# Fitting a helical minibinder to ribosomal protein bS20

The surface this binder covers is mostly helical and rich in arginine and lysine, which give it a positive charge. It belongs to bS20, a protein of the small ribosomal subunit, here from the Terrabacteria group. The binder has 81 residues and meets the target with two helices bearing many acidic side chains. All structures and binding outcomes described here are computed, not measured.

Target sequence: MPNIKSAIKRVKTTETRNSRNVAQRSAMRTAIKKVEEAAATNADNKEELFVAASKKIDSAVSKGLIHKNKAARNKSRLAAKVK

Starting binder sequence: SIIKELLYPIEDKLLNAKINLKDLQKDVESEIRYLKRKGGKSKKNKKMIRKLRRIRRKIIRMRSFLYRQIGKVDDMEDALD

The two are predicted to dock like this:
Amino acid sequence: MPNIKSAIKRVKTTETRNSRNVAQRSAMRTAIKKVEEAAATNADNKEELFVAASKKIDSAVSKGLIHKNKAARNKSRLAAKVK
Amino acid sequence: SIIKELLYPIEDKLLNAKINLKDLQKDVESEIRYLKRKGGKSKKNKKMIRKLRRIRRKIIRMRSFLYRQIGKVDDMEDALD
């Protein structure tokens, strides 16, 4: 790291990436929570919400935000809840 | 559950720390390459390269430790599902 300007730029880029990653994980977790709530009340839209959450989970795997094994477990668990 | 929601900020911090250490490892590796090209025969540069390699090993071990802790948090979340 030969100069302070390079270090400052990397810190800012890291903070921006970390903040974006936290927000994307939070959005995924919110979508999952909506499925769980819809399943618990047997809401008419529980399957629609499951499809939407599955898309966010798959997107998170593609972006490296969550491991594919955890994603598969979450989708399987949610699928069972909306049956 | 409320407990699962309290785990999410902890998990996020562990994941961010692991990513930050990956970036730091790349910076250390770049500095080693720079010192080798600039004057790898210098005793001062060879000594600094050895220090940086030791730091790189510690970073790799810290990333492995964080990976295992993230796995434990995942296990806690799974148990609450």
């Amino acid at each position: 790291m030969p100069n302070i300007k390079s270090a400052i730029k990397r810190v800012k880029t890291t903070e921006t990436r970390n903040s974006r990653n936290v927000a994307q994980r939070s959005a995924m977790r919110t979508a999952i929570k909506k499925v769980e709530e819809a399943a618990a009340t047997n809401a008419d839209n529980k399957e629609e919400l499951f499809v939407a959450a599955s898309k966010k989970i798959d997107s998170a795997v593609s972006k490296g935000l969550i491991h594919k094994n955890k994603a598969a477990r979450n989708k399987s668990r949610l699928a069972a809840k909306v049956k | 559950s409320i407990i699962k929601e309290l785990l999410y900020p902890i998990e996020d911090k562990l994941l961010n720390a692991k990513i930050n250490l990956k970036d730091l490892q790349k910076d250390v590796e770049s500095e080693i390459r720079y010192l080798k090209r600039k004057g790898g025969k210098s005793k001062k540069n060879k000594k600094m390269i050895r220090k940086l390699r030791r730091i790189r090993r510690k970073i790799i071990r810290m990333r492995s430790f964080l990976y295992r802790q993230i796995g434990k948090v995942d296990d806690m979340e799974d148990a609450l599902d």

Mutations are always in the binder. Each mutant is built from and compared with the reference, the best design so far, and its mutations carry forward only if it becomes the new reference.

## The binder's C-terminal end and first helix

Is Asp78→Glu predicted to be harmful or helpful to the complex? Helpful. Asp78, on the binder's second helix, forms a salt bridge with target Arg73. Glutamate keeps that bridge and also rests against the arginine, probably because its extra methylene gives it more reach. This mutant becomes the reference.

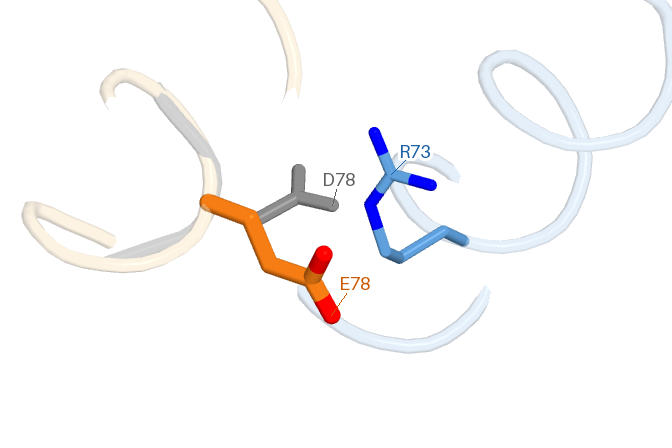
Asp78→Glu beside target Arg73, with the old side chain in gray, the new one in orange and the target residue in blue. Throughout, dashed lines are the polar contacts of just the one model drawn; only those that persist from model to model count as bonds in the text.

Is the predicted effect of Tyr8→Trp/Asp81→Tyr on affinity positive, negative or null? Strongly negative. On the first helix, tryptophan lies against target Arg29 as tyrosine did. At the binder's C-terminus, Tyr81 still touches target Arg77, but a hydrogen bond replaces the salt bridge. The lost charge pair may be costly, though the larger ring at position 8 could also be responsible.

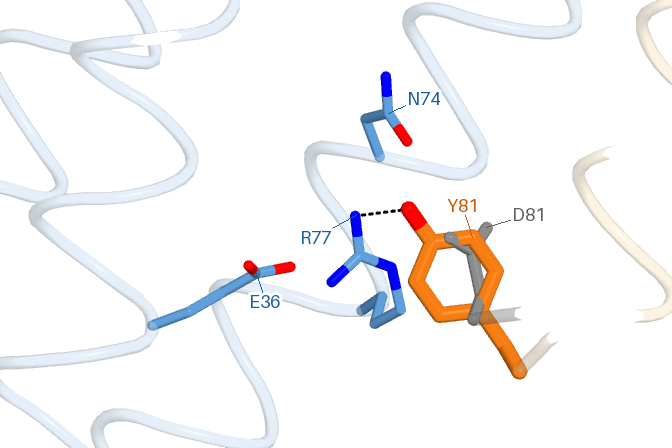
Asp81→Tyr with target Glu36, Asn74 and Arg77.

Is Leu15→Trp/Glu78→Ala modelled as a stronger binder than the reference, or a weaker one? A stronger binder. Binder Leu15 touches only target Arg25, whereas tryptophan also reaches the target loop at Leu65, Ile66 and His67. Binder Tyr67 and Ile70 now settle against target His67 too, the tyrosine with a hydrogen bond. Alanine at 78 gives up the salt bridge to target Arg73 but stays in contact.

The broad indole ring plausibly gains more than the lost bridge costs, although the mutations are not tested separately. Both enter the reference.

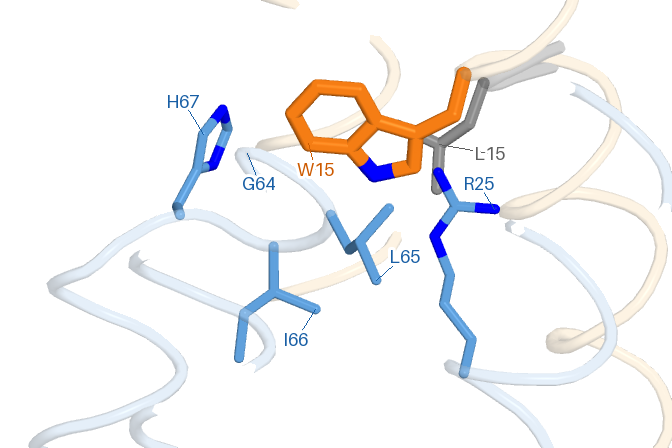
Leu15→Trp with target Arg25, Gly64, Leu65, Ile66 and His67.

## Around target His67 and Arg29

How does predicted binding shift, if at all, with Tyr67→His/Ile70→Tyr? It shifts downward. The shorter histidine loses the hydrogen bond and packing that binder Tyr67 had with target His67. Tyrosine at 70 only grazes target His67 and Lys70, where isoleucine sat against the histidine. New hydrogen bonds, from binder Trp15 to the backbone of target Gly64 and from binder Asn16 to target Arg25, apparently do not compensate.

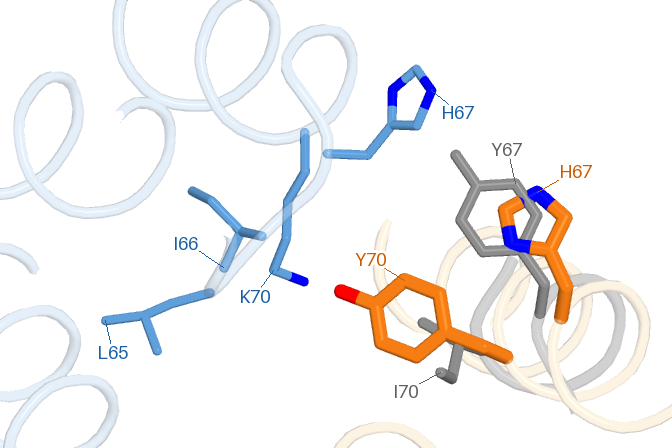
Tyr67→His/Ile70→Tyr with target Leu65, Ile66, His67 and Lys70.

Is Tyr8→Asp expected to harm or help the complex? To harm it greatly. Aspartate keeps tyrosine's contact with target Arg29 and adds a salt bridge. However, binder Glu11 loses its own bridge to that arginine, and binder Glu5 loses its bridge to target Lys33. The tyrosine ring may hold the arginine in a useful position, so an attractive new charge pair can come at the expense of existing ones.

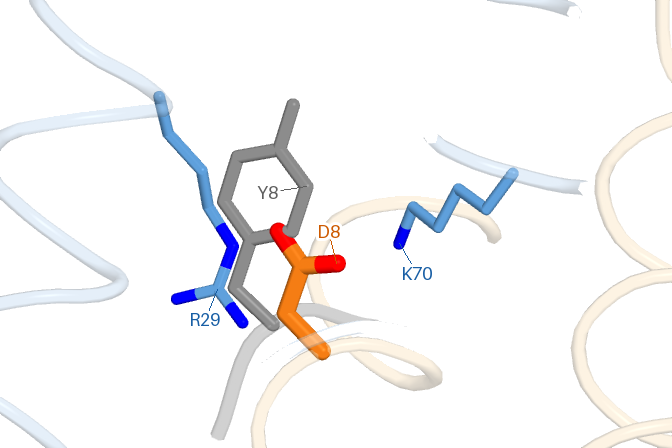
Tyr8→Asp with target Arg29 and Lys70.

Does Ile70→Asn/Gly71→Thr have a positive, negative or null effect on computed affinity? Negative. In the reference, binder Ile70 leans on target His67 and binder Gly71 brushes it. Neither replacement keeps a steady contact, and the hydrogen bond from binder Tyr67 to that histidine disappears. Small polar side chains may be a poor substitute for isoleucine's nonpolar fit against the ring.

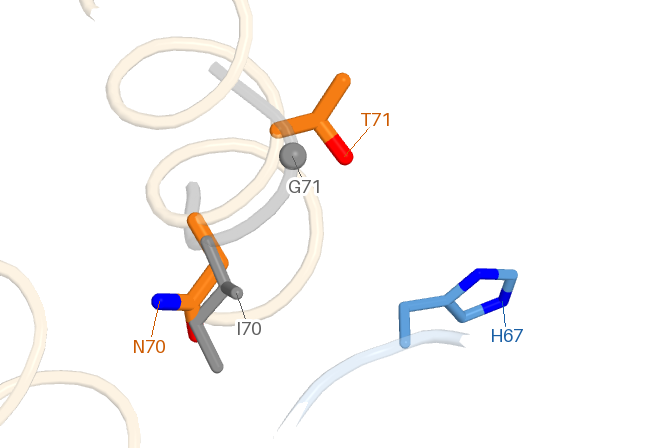
Ile70→Asn/Gly71→Thr with target His67.

## The target's charged helices

Which better describes Glu77→Leu/Ala78→Arg in the predictions, a stronger binder or a weaker one? A much weaker one. The reference pairs binder Glu77 with target Lys70 and sets binder Ala78 against target Arg73. The mutant cannot be placed reliably on the target, so its contacts are unknown. Removing an acid and adding a positive charge beside these basic residues is a likely cause.

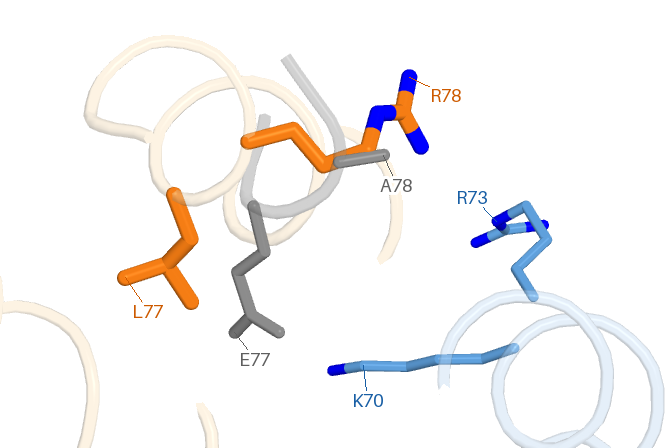
Glu77→Leu/Ala78→Arg with target Lys70 and Arg73.

Which way, if any, does modelled binding move with Asp12→Gly/Asp23→Leu? Sharply downward. Binder Asp12 bridges target Arg25 and Arg29 and touches target Val22, while binder Asp23 pairs with target Arg17 and hydrogen-bonds to target Thr14. Neither new side chain can supply those polar interactions, and no trustworthy bound arrangement emerges. Glycine may also loosen the helix.

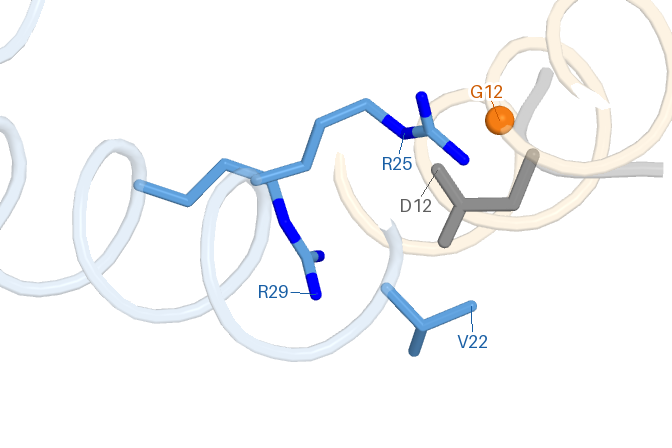
Asp12→Gly with target Val22, Arg25 and Arg29.

Is Asp27→Gln/Asp81→Glu harmful or helpful to the modelled complex? Neither; it is roughly neutral. Glutamine at 27 stays against target Arg10 but loses the salt bridge. Glutamate at 81 keeps the bridge to target Arg77 and adds one to target Arg73. The loss and gain may cancel, or both ends of the interface may be tolerant. The reference stays as it is.

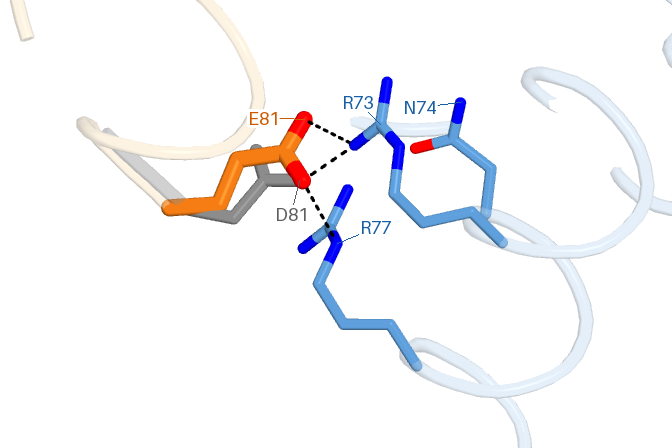
Asp81→Glu with target Arg73, Asn74 and Arg77.

Is the expected effect of Tyr8→Asn/Lys72→Ile on affinity positive, negative or null? Negative. Asparagine still touches target Arg29 and adds a hydrogen bond, while binder position 72 has no lasting target contact before or after. The contacts alone do not explain the decline. Losing tyrosine's flat surface is a plausible cause, but an indirect effect of the isoleucine cannot be excluded.

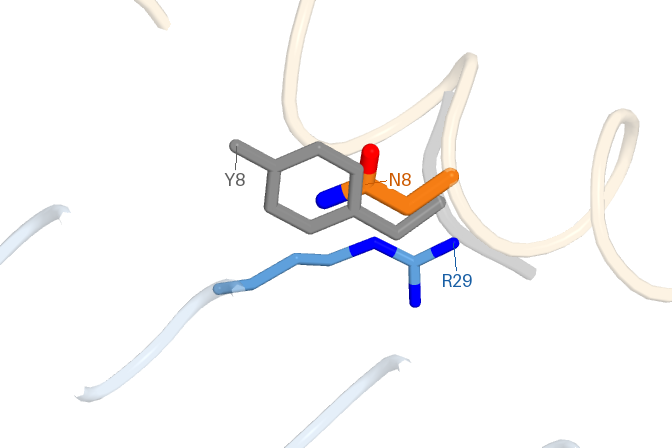
Tyr8→Asn with target Arg29.

Does Asp12→Gln give a stronger or a weaker predicted binder than the reference? A far weaker one. Aspartate sits against target Val22 with its charge shared between target Arg25 and Arg29. With the longer, neutral glutamine, the binder finds no dependable placement. This single mutation ties the loss to position 12, where charge, compact size or both appear to matter.

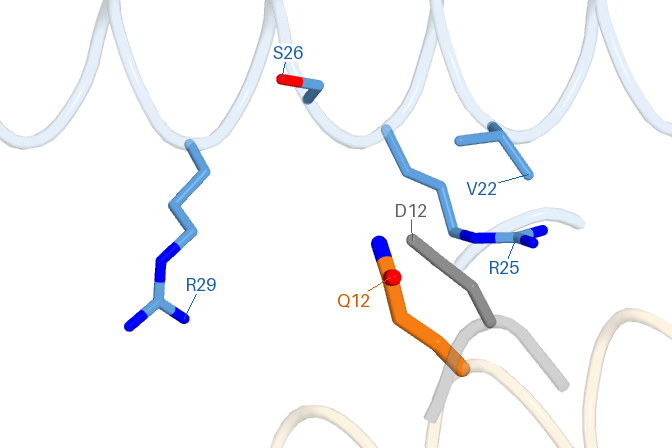
Asp12→Gln with target Val22, Arg25, Ser26 and Arg29.

How does computed binding shift, if at all, with Asp23→Tyr? It does not shift appreciably. The salt bridge to target Arg17 and the hydrogen bond to target Thr14 give way to a ring lying against the arginine. That packing may replace what is lost, or this position may contribute little. The reference keeps aspartate.

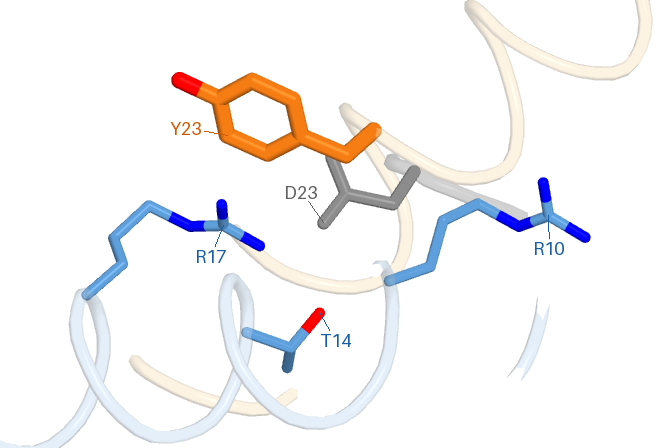
Asp23→Tyr with target Arg10, Thr14 and Arg17.

## The target loop and the surrounding helices

Is Trp15→Leu/Asp23→Glu predicted to harm or help the complex? To harm it. Leucine keeps the contact with target Arg25 but no longer reaches target Leu65, Ile66 or His67, and binder Ile70 also leaves the histidine. Glutamate at 23 loses aspartate's polar contacts and only skims target Arg17, while binder Asn20 loses its hydrogen bond to target Asn18. Since position 23 tolerates tyrosine, the missing tryptophan is the likelier cause, though it is not isolated here.

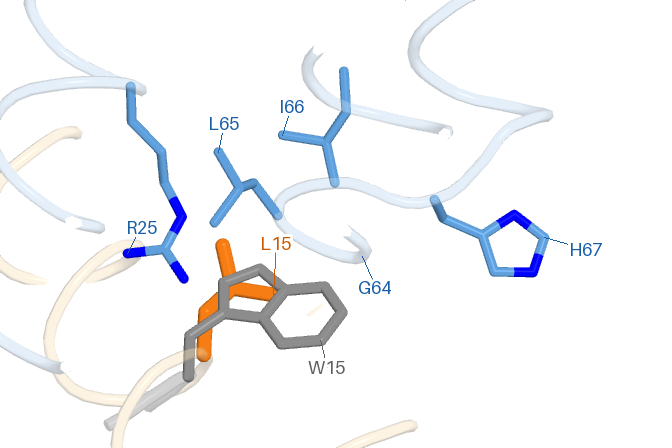
Trp15→Leu with target Arg25, Gly64, Leu65, Ile66 and His67.

Is the effect of Asp74→Asn/Asp81→Arg on modelled affinity positive, negative or null? Strongly negative. Asparagine at 74 still touches target Lys70 but loses the salt bridge to it and the hydrogen bond to target His67. Arginine at 81 puts a like charge beside target Arg77, where there was an attraction. Binder Asp75 picks up a bridge to target Arg73, but the move toward positive charge seems to outweigh it.

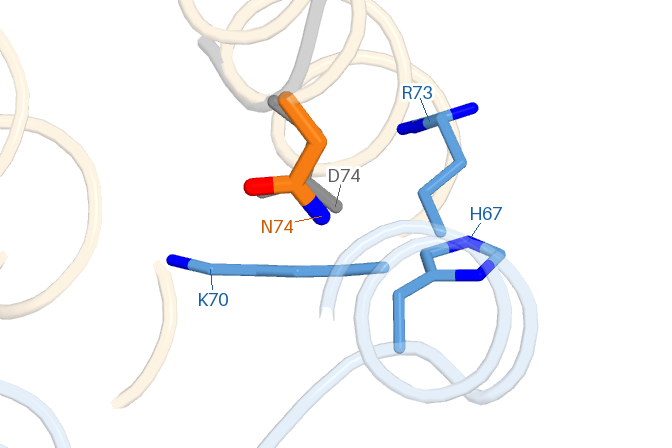
Asp74→Asn with target His67, Lys70 and Arg73.

Is Tyr8→Glu/Asp12→Met expected to bind more strongly than the reference, or more weakly? Far more weakly. The binder gives up the ring that lies against target Arg29 and the aspartate that bridges target Arg25 and Arg29. The mutant's position on the target is too uncertain to assign new contacts. Uncharged methionine cannot form those bridges, and an acid at position 8 apparently does not stand in for them, though either mutation could contribute to the loss.

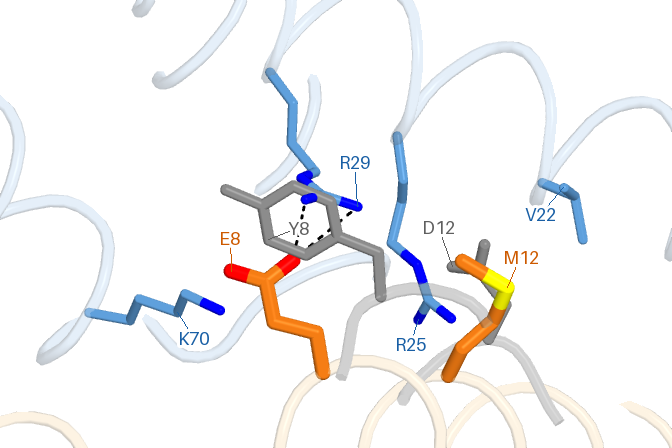
Tyr8→Glu/Asp12→Met with target Val22, Arg25, Arg29 and Lys70.

Where does predicted binding move, if anywhere, with Glu5→Gln/Gly71→Tyr? It stays about the same. Glutamine at 5 drops the salt bridge to target Lys33. Tyrosine at 71 lies against target His67, which glycine hardly reached, while binder Tyr67 loses its hydrogen bond there. These changes may offset one another, and neither mutation is kept.

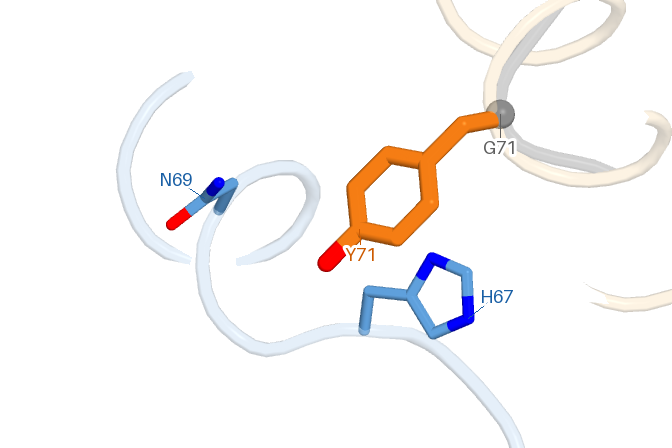
Gly71→Tyr with target His67 and Asn69.

Is Asn16→Ser/Tyr34→Leu harmful or helpful to the computed complex? Helpful. Serine at 16 touches target Asn18 as asparagine did, and binder position 34 makes no steady target contact with either side chain. These contacts leave the gain unexplained. A subtle change in the fit or stability of the first helix is possible, but neither mutation can be credited alone. Both join the reference.

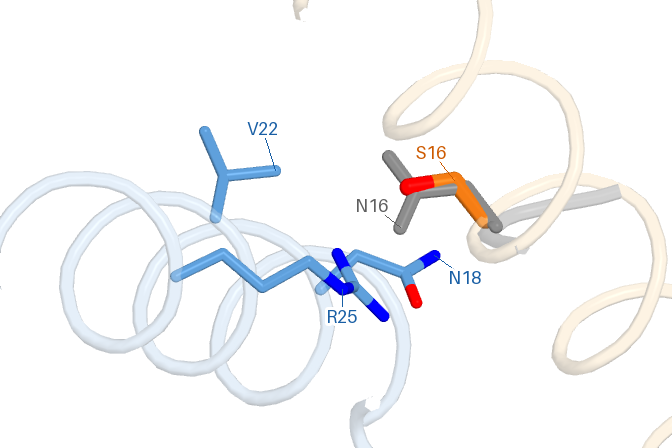
Asn16→Ser with target Asn18, Val22 and Arg25.

Does Tyr67→Arg have a positive, negative or null effect on predicted affinity? Roughly null. Arginine makes only glancing contact with target His67, in place of tyrosine's hydrogen bond and packing, and binder Ile70 loses touch with the histidine as well. Why this costs so little is unclear, but it suggests those contacts are not indispensable. Tyrosine stays.

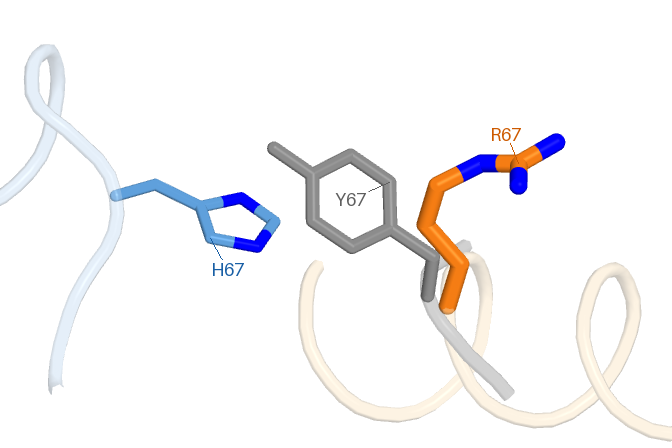
Tyr67→Arg with target His67.

## The whole interface

The best design is the Asn16→Ser/Tyr34→Leu mutant. It differs from the start by Leu15→Trp/Asn16→Ser/Tyr34→Leu/Asp78→Ala, is predicted to bind far better, and has a confidently modelled interface.

Final binder sequence: SIIKELLYPIEDKLWSAKINLKDLQKDVESEIRLLKRKGGKSKKNKKMIRKLRRIRRKIIRMRSFLYRQIGKVDDMEAALD

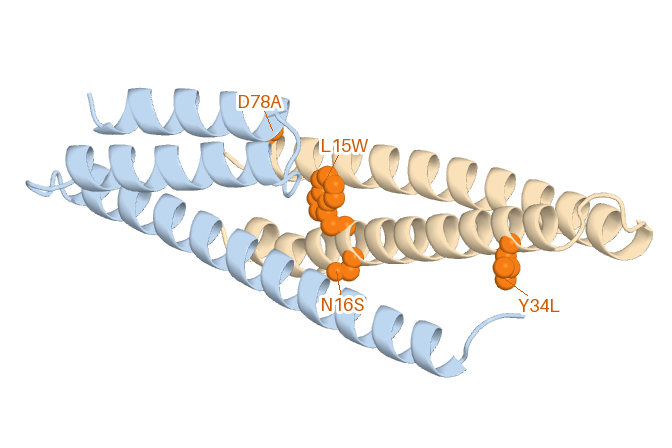
The final complex, with the target in pale blue, the binder in pale orange and the side chains that differ from the start as orange spheres.

The predictions favor a binder that meets this basic surface with well-placed acids. The clearest case is binder Asp12, between target Arg25 and Arg29. Binder Glu11, Asp74 and Glu77 pair with target Lys70, and an acid at 81 pairs with target Arg77, though the evidence for 74, 77 and 81 comes from paired mutations and position 11 is untested.

They also favor particular aromatic side chains: tyrosine at 8 against target Arg29, and tryptophan at 15 spanning target Arg25 and the loop through target His67. Binder Ile70 appears to suit that histidine, while binder positions 5, 23, 27, 67, 71 and 78 each accept some change.

The changes to avoid, by these predictions, are neutralizing binder Asp12, trading binder Tyr8 for a small polar or acidic residue, shrinking binder Trp15, and making the binder's C-terminal end more positive opposite target Lys70, Arg73 and Arg77.